The target is a bacterial acyl carrier protein.

Target sequence: MASTESKVRDLVNQHLSLDREPDFDVGLGESDVSSVDAVAFVKKVGEAFGVEIPAEQVAQFQNLRDLVNYLDSQAA

Starting antibody Fv, numbered sequentially along each chain: VH: EVQLQESGPSLVKPSQTLSLTCSVTGDSVTSDEWSWIRKFPGNKLEYMGYISLDGNTFYHPSLKSRISITRDTSKNQYYLQLNSVTTEDTATYYCARGSLDYWGQGTSVTVSS VL: DIVLTQSPATLSVTPGDSVSLSCRASQSVKLFLHWYQQKSHESPRLLIKYASDLMSGIPSRFSGSGSGTDFTLSINSVETEDFGMYFCQQDETDLITFGGGTKLEIK

Structure prediction before any mutation:
């Protein structure tokens, strides 16, 4: 399990209580996740990847795909 | 509750192909990554490879020429094929979900003349 | 390959003792380090993900710490059901690797 998407999927399953398999292309505001839980989740993701994700960057994410793309951009 | 169960032969002769089946219940083989792991005598664990959500595979480099992982979505099963086995392939084989949170019970395979 | 080195190879303890098991990676795995317990004739059981996240149903006497290359599994007040093998595992890369294990046994 090495792809950024696979790791983020696993973190979603570990730290969020979703009814369904996460859809990375659906908007974060359309999920069953509160804004407090979403912020806490992004913090856990940043810790796992060793990446600091600024609050202004988090505010720009529209879906989990954006988070995955951001994490990939930080690996370089 | 996700459950995995390995099935296949317990004895295989050298140079033959080892074929194992993992039957999955409580989840779909198309909704996650699915792995094969083996444990050698002496408690050494080796990750063998996975099949991903979209059907792509990853294989341990030392096995790449001999291993195949496939799936049958209609049966909700996935498979291990290991060609040209030797006595060094004697191990307990496990199937597991890609996050390695659910494992089968394991199946002991001996490669011997 | 990322090599995970576990120490000690064996820990002999009396129930009630507290112990720490070490796992060291040959290069940084960040927090992509996980801990398993395997008892005789059983499958591995996932205890801790991401170095420190305790899995549901695992007793709170288990805890994990560390990041990068140096990781510790701690068991506070070992119980008789805790004896067995403990493995660390990394998945920072596609080539997933396991440590050689630490055997926790009764003194």
């Amino acid at each position: 399990m090495a792809s950024t998407e696979s790791k983020v999927r696993d973190l979603v399953n570990q730290h969020l209580s979703l009814d369904r398999e996460p859809d990375f292309d659906v908007g974060l505001g359309e999920s069953d996740v509160s804004s407090v839980d979403a912020v806490a989740f992004v913090k856990k993701v940043g810790e796992a990847f060793g990446v600091e994700i600024p609050a202004e960057q988090v505010a720009q994410f529209q879906n989990l795909r954006d988070l995955v793309n951001y994490l990939d951009s930080q690996a370089a | 509750e996700v459950q995995l169960q390995e099935s296949g032969p317990s004895l295989v002769k050298p140079s033959q192909t080892l074929s194992l089946t993992c039957s999955v219940t409580g989840d779909s083989v198309t909704s996650d990554e699915w792995s094969w792991i083996r444990k050698f005598p002496g408690n050494k664990l080796e990750y063998m490879g996975y099949i991903s959500l979209d059907g792509n595979t990853f294989y341990h480099p030392s096995l790449k020429s001999r291993i195949s992982i496939t799936r049958d979505t209609s049966k909700n099963q996935y498979y291990l094929q290991l060609n040209s086995v030797t006595t060094e392939d004697t191990a307990t084989y496990y199937c597991a979900r890609g996050s390695l949170d659910y494992w089968g019970q394991g199946t002991s395979v001996t490669v011997s003349s | 390959d990322i090599v995970l080195t576990q120490s000690p190879a064996t820990l002999s303890v009396t129930p009630g003792d507290s112990v720490s098991l070490s796992c060291r990676a040959s290069q940084s795995v960040k927090l992509f380090l996980h801990w398993y317990q395997q008892k005789s004739h059983e499958s591995p059981r996932l205890l801790i993900k991401y170095a420190s996240d305790l899995m549901s149903g695992i007793p709170s006497r288990f805890s994990g710490s560390g990041s990068g290359t140096d990781f510790t599994l701690s068991i506070n007040s070992v119980e008789t059901e805790d004896f067995g093998m403990y493995f660390c595992q990394q998945d920072e890369t596609d080539l997933i690797t396991f440590g050689g294990g630490t055997k926790l046994e009764i003194k």

All structures and binding effects here are computed predictions, not measurements.

## Step 1: VL D91L

VL D91L is predicted to be binding-neutral. Aspartate and leucine at this CDR-L3 position both only graze target M1, A2 and K7, so the hydrophobic side chain finds little to bury. The starting design remains the baseline.

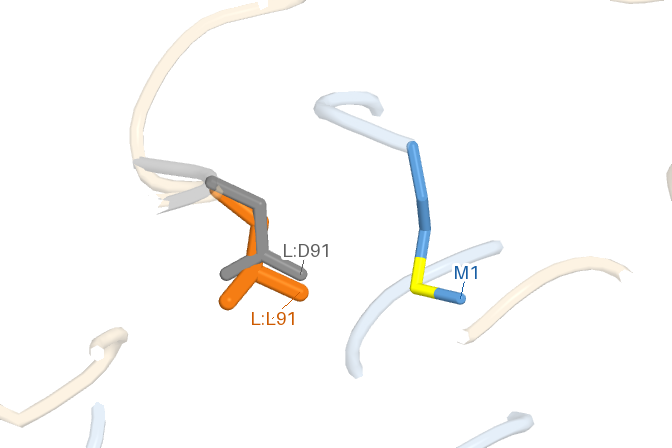
VL D91L near target M1, with the old side chain gray, the new one orange and the target blue. Throughout, dashed lines are the polar contacts of just the one model drawn; the discussion ignores those that don't recur across predictions.

## Step 2: VH S99R

On this prediction, VH S99R would leave binding about the same. The CDR-H3 serine lies just within reach of target M1 and D10. Arginine rests against D10 but forms no salt bridge, and the mutation is not kept.

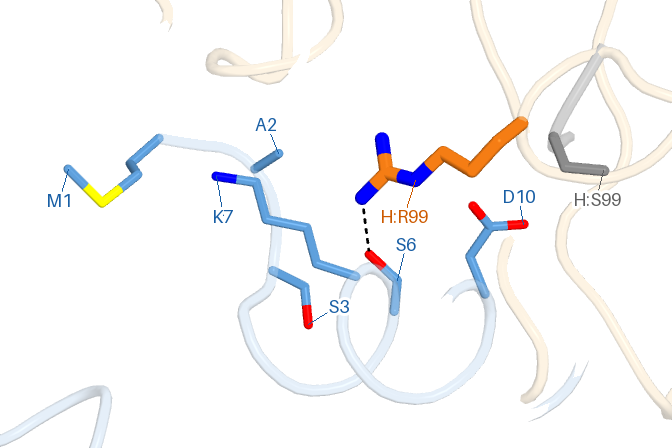
VH S99R with target M1, S6, K7 and D10.

## Step 3: VL Y50F

With VL Y50F, predicted binding is up on the baseline. The CDR-L2 tyrosine hydrogen-bonds to target D10 and lies against D10 and L11. Phenylalanine gives up that bond, keeps both packing contacts and adds target Q14, while VL D91 now sits close to the like-charged D10. Perhaps the hydroxyl's bond does not repay the cost of removing it from water. Y50F joins the baseline.

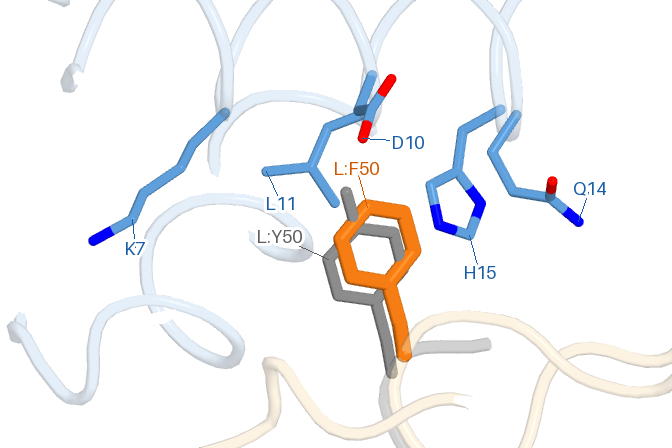
VL Y50F with target D10, L11 and Q14.

## Step 4: VL K49G

The computed result for VL K49G is much weaker binding. This framework lysine forms a salt bridge with target D10, and with glycine the complex cannot be placed reliably. The bridge is probably an anchor, although glycine may also loosen the framework. K49 stays.

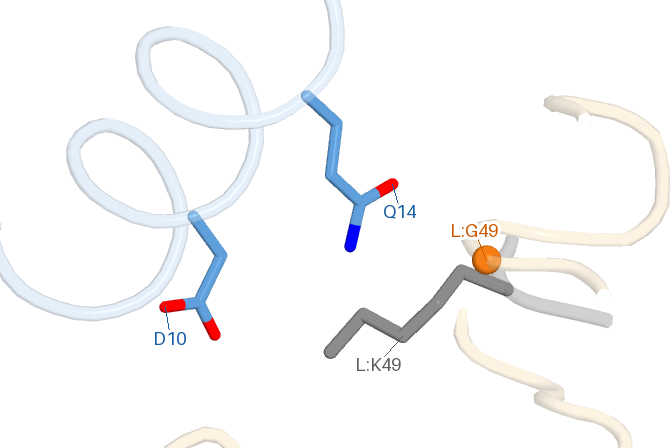
VL K49G with target D10 and Q14.

## Step 5: VL D53H

The VL D53H variant is predicted to bind less tightly than the baseline. The CDR-L2 aspartate accepts a hydrogen bond from target H15 and contacts Q14, whereas histidine only brushes them. A compact carboxylate seems the better partner for H15, and D53 is retained.

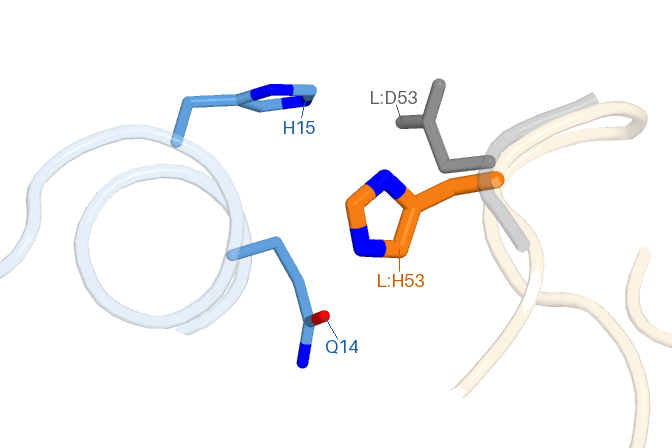
VL D53H with target Q14 and H15.

## Step 6: VH S99L and VL F32V

VH S99L with VL F32V is a large predicted loss for binding. VH S99 hardly contacts the target, but VL F32 in CDR-L1 nestles against target K7, A48 and F49. The double mutant yields no dependable binding geometry. Losing the ring is the likelier cause, though this step cannot separate the two. Neither is kept.

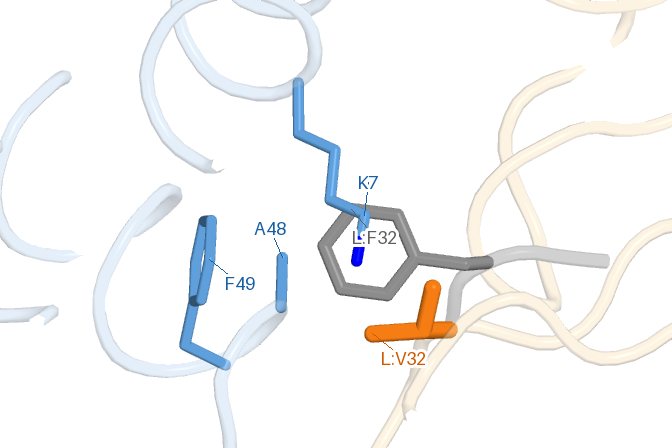
VL F32V with target K7, A48 and F49.

## Step 7: VH L53R

By this prediction, VH L53R would strengthen binding. The CDR-H2 leucine makes no consistent target contact, while arginine reaches target E21 and forms a salt bridge. It also approaches the positive target R9, but the new bridge apparently outweighs any repulsion. L53R enters the baseline.

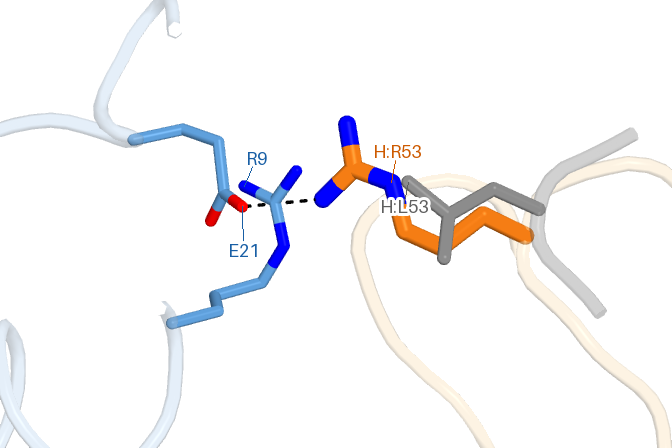
VH L53R with target R9 and E21.

## Step 8: VH S31H

VH S31H leaves predicted binding flat against the baseline. Serine and histidine at this CDR-H1 position both stay at the fringe of target E21, apparently too distant to matter. S31 remains.

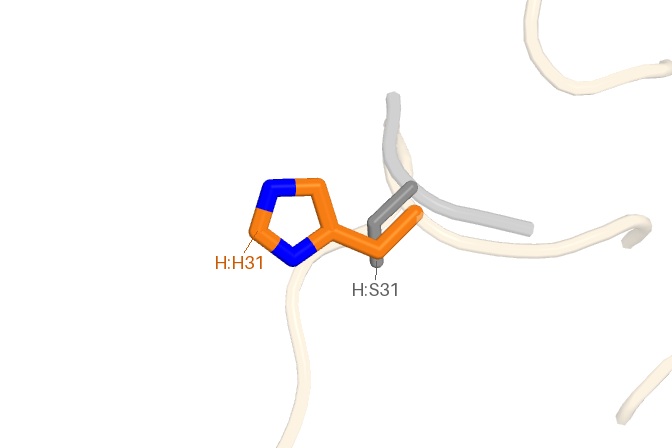
VH S31H, with no target residue close enough to be drawn.

## Step 9: VL K30W

Computed for VL K30W: far weaker binding to the target. The CDR-L1 lysine leans on target F49, and tryptophan keeps that contact while adding target G50. The contacts do not explain the drop; a rigid, bulky ring may fit this edge poorly, or the charge may matter. K30 is retained.

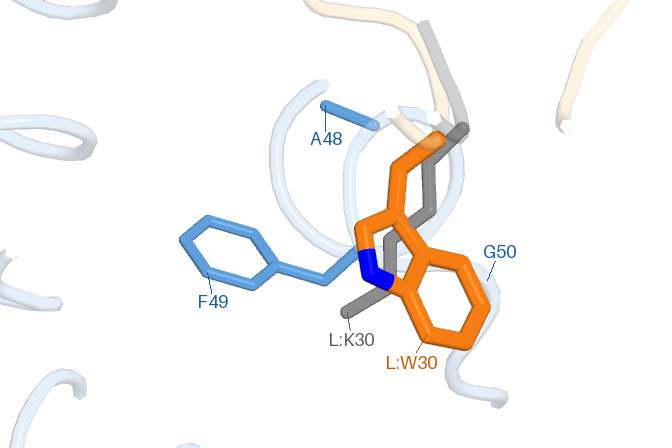
VL K30W with target A48, F49 and G50.

## Step 10: VL F50Y

The VL F50Y variant is predicted to bind less well than the baseline. Tyrosine regains the hydrogen bond to target D10 and still contacts L11 and Q14, but no longer lies snugly against D10. VL D91 also loses its close approach to D10. Since both rings reach Q14 here, the preference first seen in step 3 probably concerns the hydroxyl and how the ring seats. F50 stays.

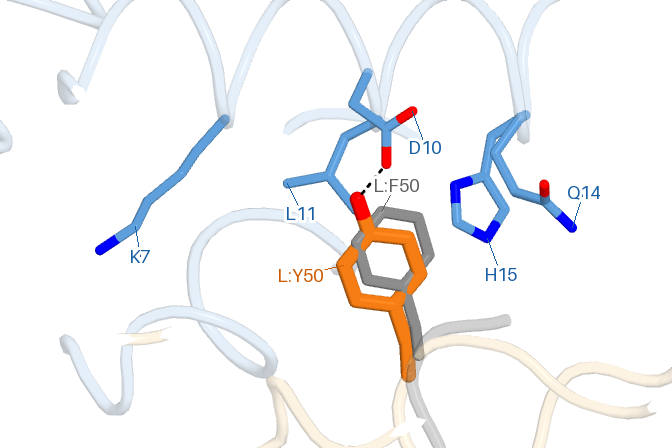
VL F50Y with target D10, L11 and Q14.

## Step 11: VL F50Y and VL E92D

VL F50Y with VL E92D is a predicted loss for binding. Tyrosine behaves as in step 10. In CDR-L3, D92 preserves both of glutamate's links to target K7, a salt bridge and a hydrogen bond from the binder's backbone. F50Y alone gives a similar loss, so E92D shows no clear effect of its own. The baseline is unchanged.

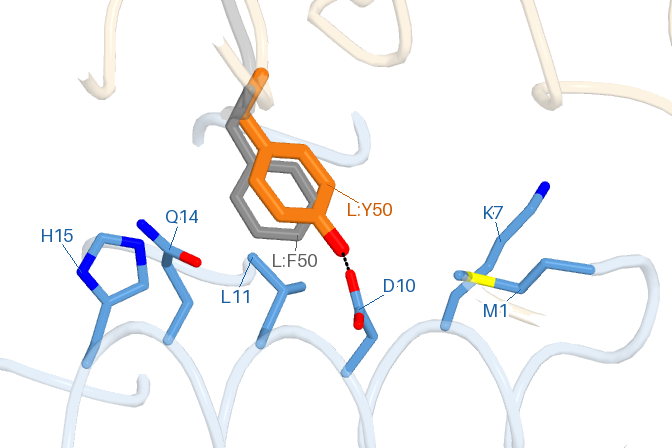
VL F50Y with target K7, D10, L11 and Q14.

## Step 12: VL F32L

On this prediction, VL F32L would weaken binding. Leucine keeps target K7 and A48 but loses F49, and the binder shifts. VL K30 picks up target G50, VL L31 bonds to the A48 backbone, and the backbone bond to K7 passes from VL E92 to VL D91. VL F50 loses target Q14, and D91 moves off D10. These rearrangements apparently cannot replace the aromatic contact, so F32 stays.

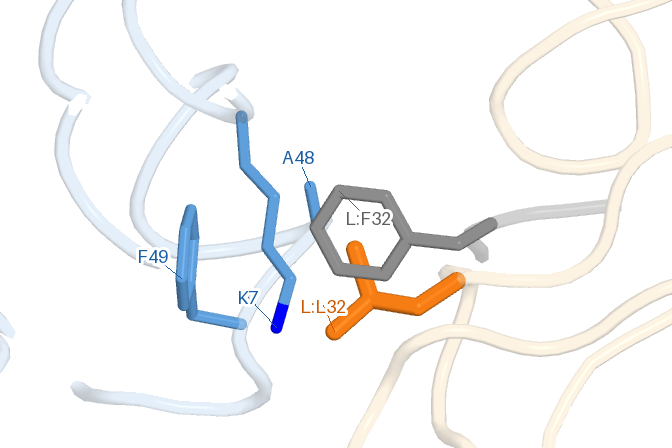
VL F32L with target K7, A48 and F49.

## Step 13: VH E33R

VH E33R brings predicted binding down from the baseline. The CDR-H1 glutamate only skims target S6. Arginine contacts target M1 and hydrogen-bonds to its backbone, but VL D94 loses its bond to the target A2 backbone. This looks like a poor trade at the N-terminus, and E33 is retained.

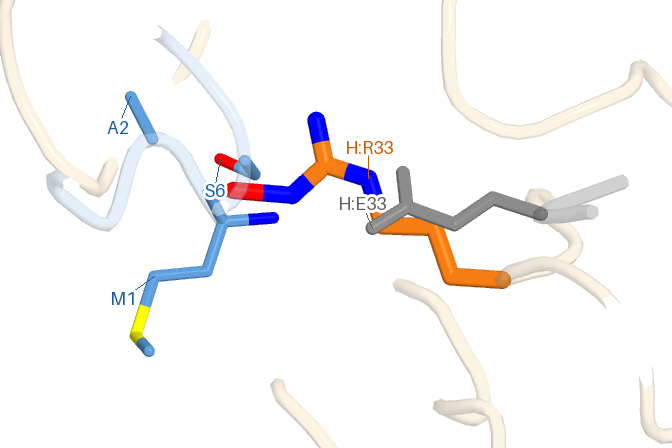
VH E33R with target M1, A2 and S6.

## Step 14: VL D91S and VL E92D

Computed for VL D91S with VL E92D: tighter binding to the target. Serine removes a negative charge beside target D10 and only lightly meets M1 and K7, while D92 keeps both links to K7. VL L31 gains a backbone-to-backbone hydrogen bond with target A48, and VL K30 approaches the like-charged K7.

Relief of repulsion is plausible, but D91L also removed the charge without benefit, albeit before Y50F brought D91 close to D10. Neither mutation is tested alone, so the credit belongs to the pair, and both join the baseline.

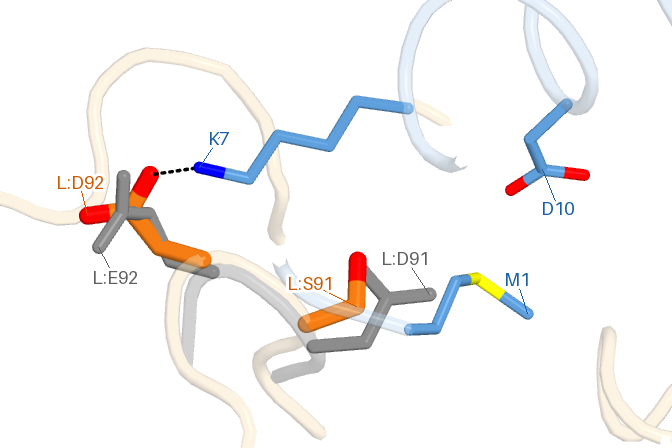
VL D91S and E92D with target M1, K7 and D10.

## Step 15: VH S99N

The VH S99N variant is expected to bind about as well as the baseline. Asparagine adds target N13 to serine's glancing contacts with M1 and D10, but none becomes substantial. As in step 2, the position appears tolerant, and S99 remains.

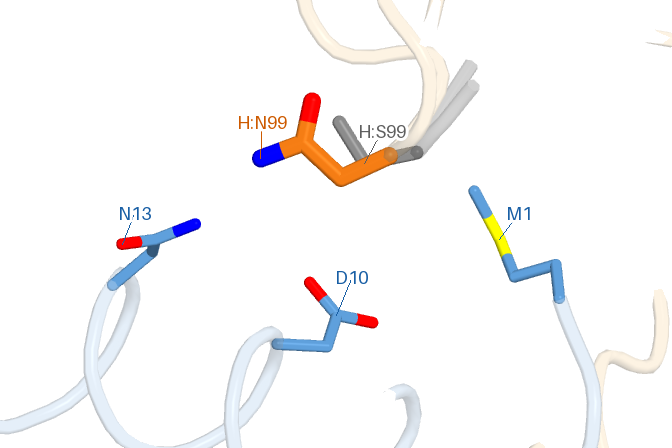
VH S99N with target M1, D10 and N13.

## Step 16: VL F32V

VL F32V alone is a severe predicted loss for binding. With short, branched valine replacing the ring against target K7, A48 and F49, no reliable complex emerges. This mutation is therefore probably enough to explain step 6. The order of phenylalanine, then leucine, then valine suggests that the site needs reach and a broad nonpolar face. F32 stays.

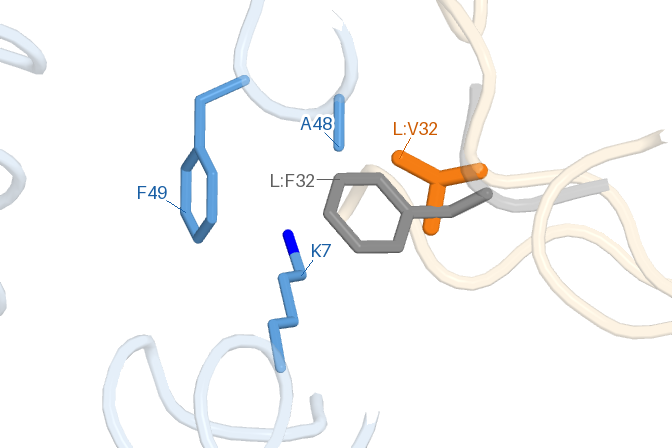
VL F32V with target K7, A48 and F49.

## Step 17: VL L31Y and VL K49R

By this prediction, VL L31Y with VL K49R would make binding much weaker. In CDR-L1, tyrosine still contacts target E47 and A48 but loses the backbone bond to A48. Arginine keeps the salt bridge to target D10 and the contact with Q14, and presses more closely on D10. The lost bond or the added bulk may be responsible, but neither mutation can be singled out. Both are discarded.

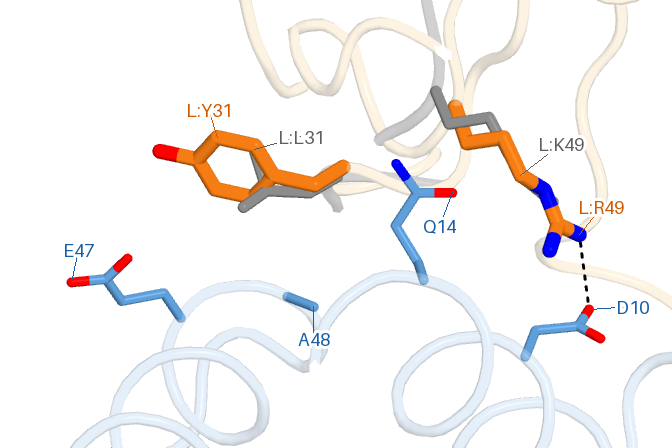
VL L31Y and K49R with target D10, Q14, E47 and A48.

## Final design

The best design is the baseline from step 14, carrying VH L53R and VL Y50F, D91S and E92D. Its predicted binding is far better than the starting design's, with moderate confidence in the modelled interface.

Final sequence: VH: EVQLQESGPSLVKPSQTLSLTCSVTGDSVTSDEWSWIRKFPGNKLEYMGYISRDGNTFYHPSLKSRISITRDTSKNQYYLQLNSVTTEDTATYYCARGSLDYWGQGTSVTVSS VL: DIVLTQSPATLSVTPGDSVSLSCRASQSVKLFLHWYQQKSHESPRLLIKFASDLMSGIPSRFSGSGSGTDFTLSINSVETEDFGMYFCQQSDTDLITFGGGTKLEIK

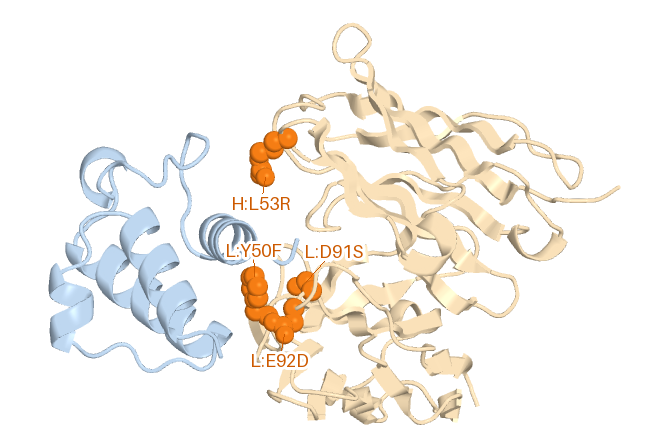
The whole final complex, with the target pale blue, the binder pale orange and side chains that differ from the start as orange spheres.

## What this target wants

The predictions favor an interface carried mainly by VL, with two phenylalanines against the target's helices. VL F32 covers target K7, A48 and F49, and VL F50 covers D10, L11 and Q14. Beside them, VL K30 meets target F49 and VL L31 meets E47 and A48.

Around the rings, they favor complementary charges: lysine at VL 49 for target D10, arginine at VH 53 for E21, and an acid at VL 92 for K7, best as aspartate paired with serine at VL 91. Aspartates at VL 53 and 94 hydrogen-bond to target H15 and the A2 backbone. VH 31 and 99 offer little with the single mutations tried.

The predictions argue against smaller aliphatic residues at VL 32, tyrosine at VL 50, glycine at VL 49, histidine at VL 53, tryptophan at VL 30, arginine at VH 33, and VL L31Y combined with K49R. An extra contact or hydrogen bond does not by itself mean better predicted binding, particularly when it displaces an existing one.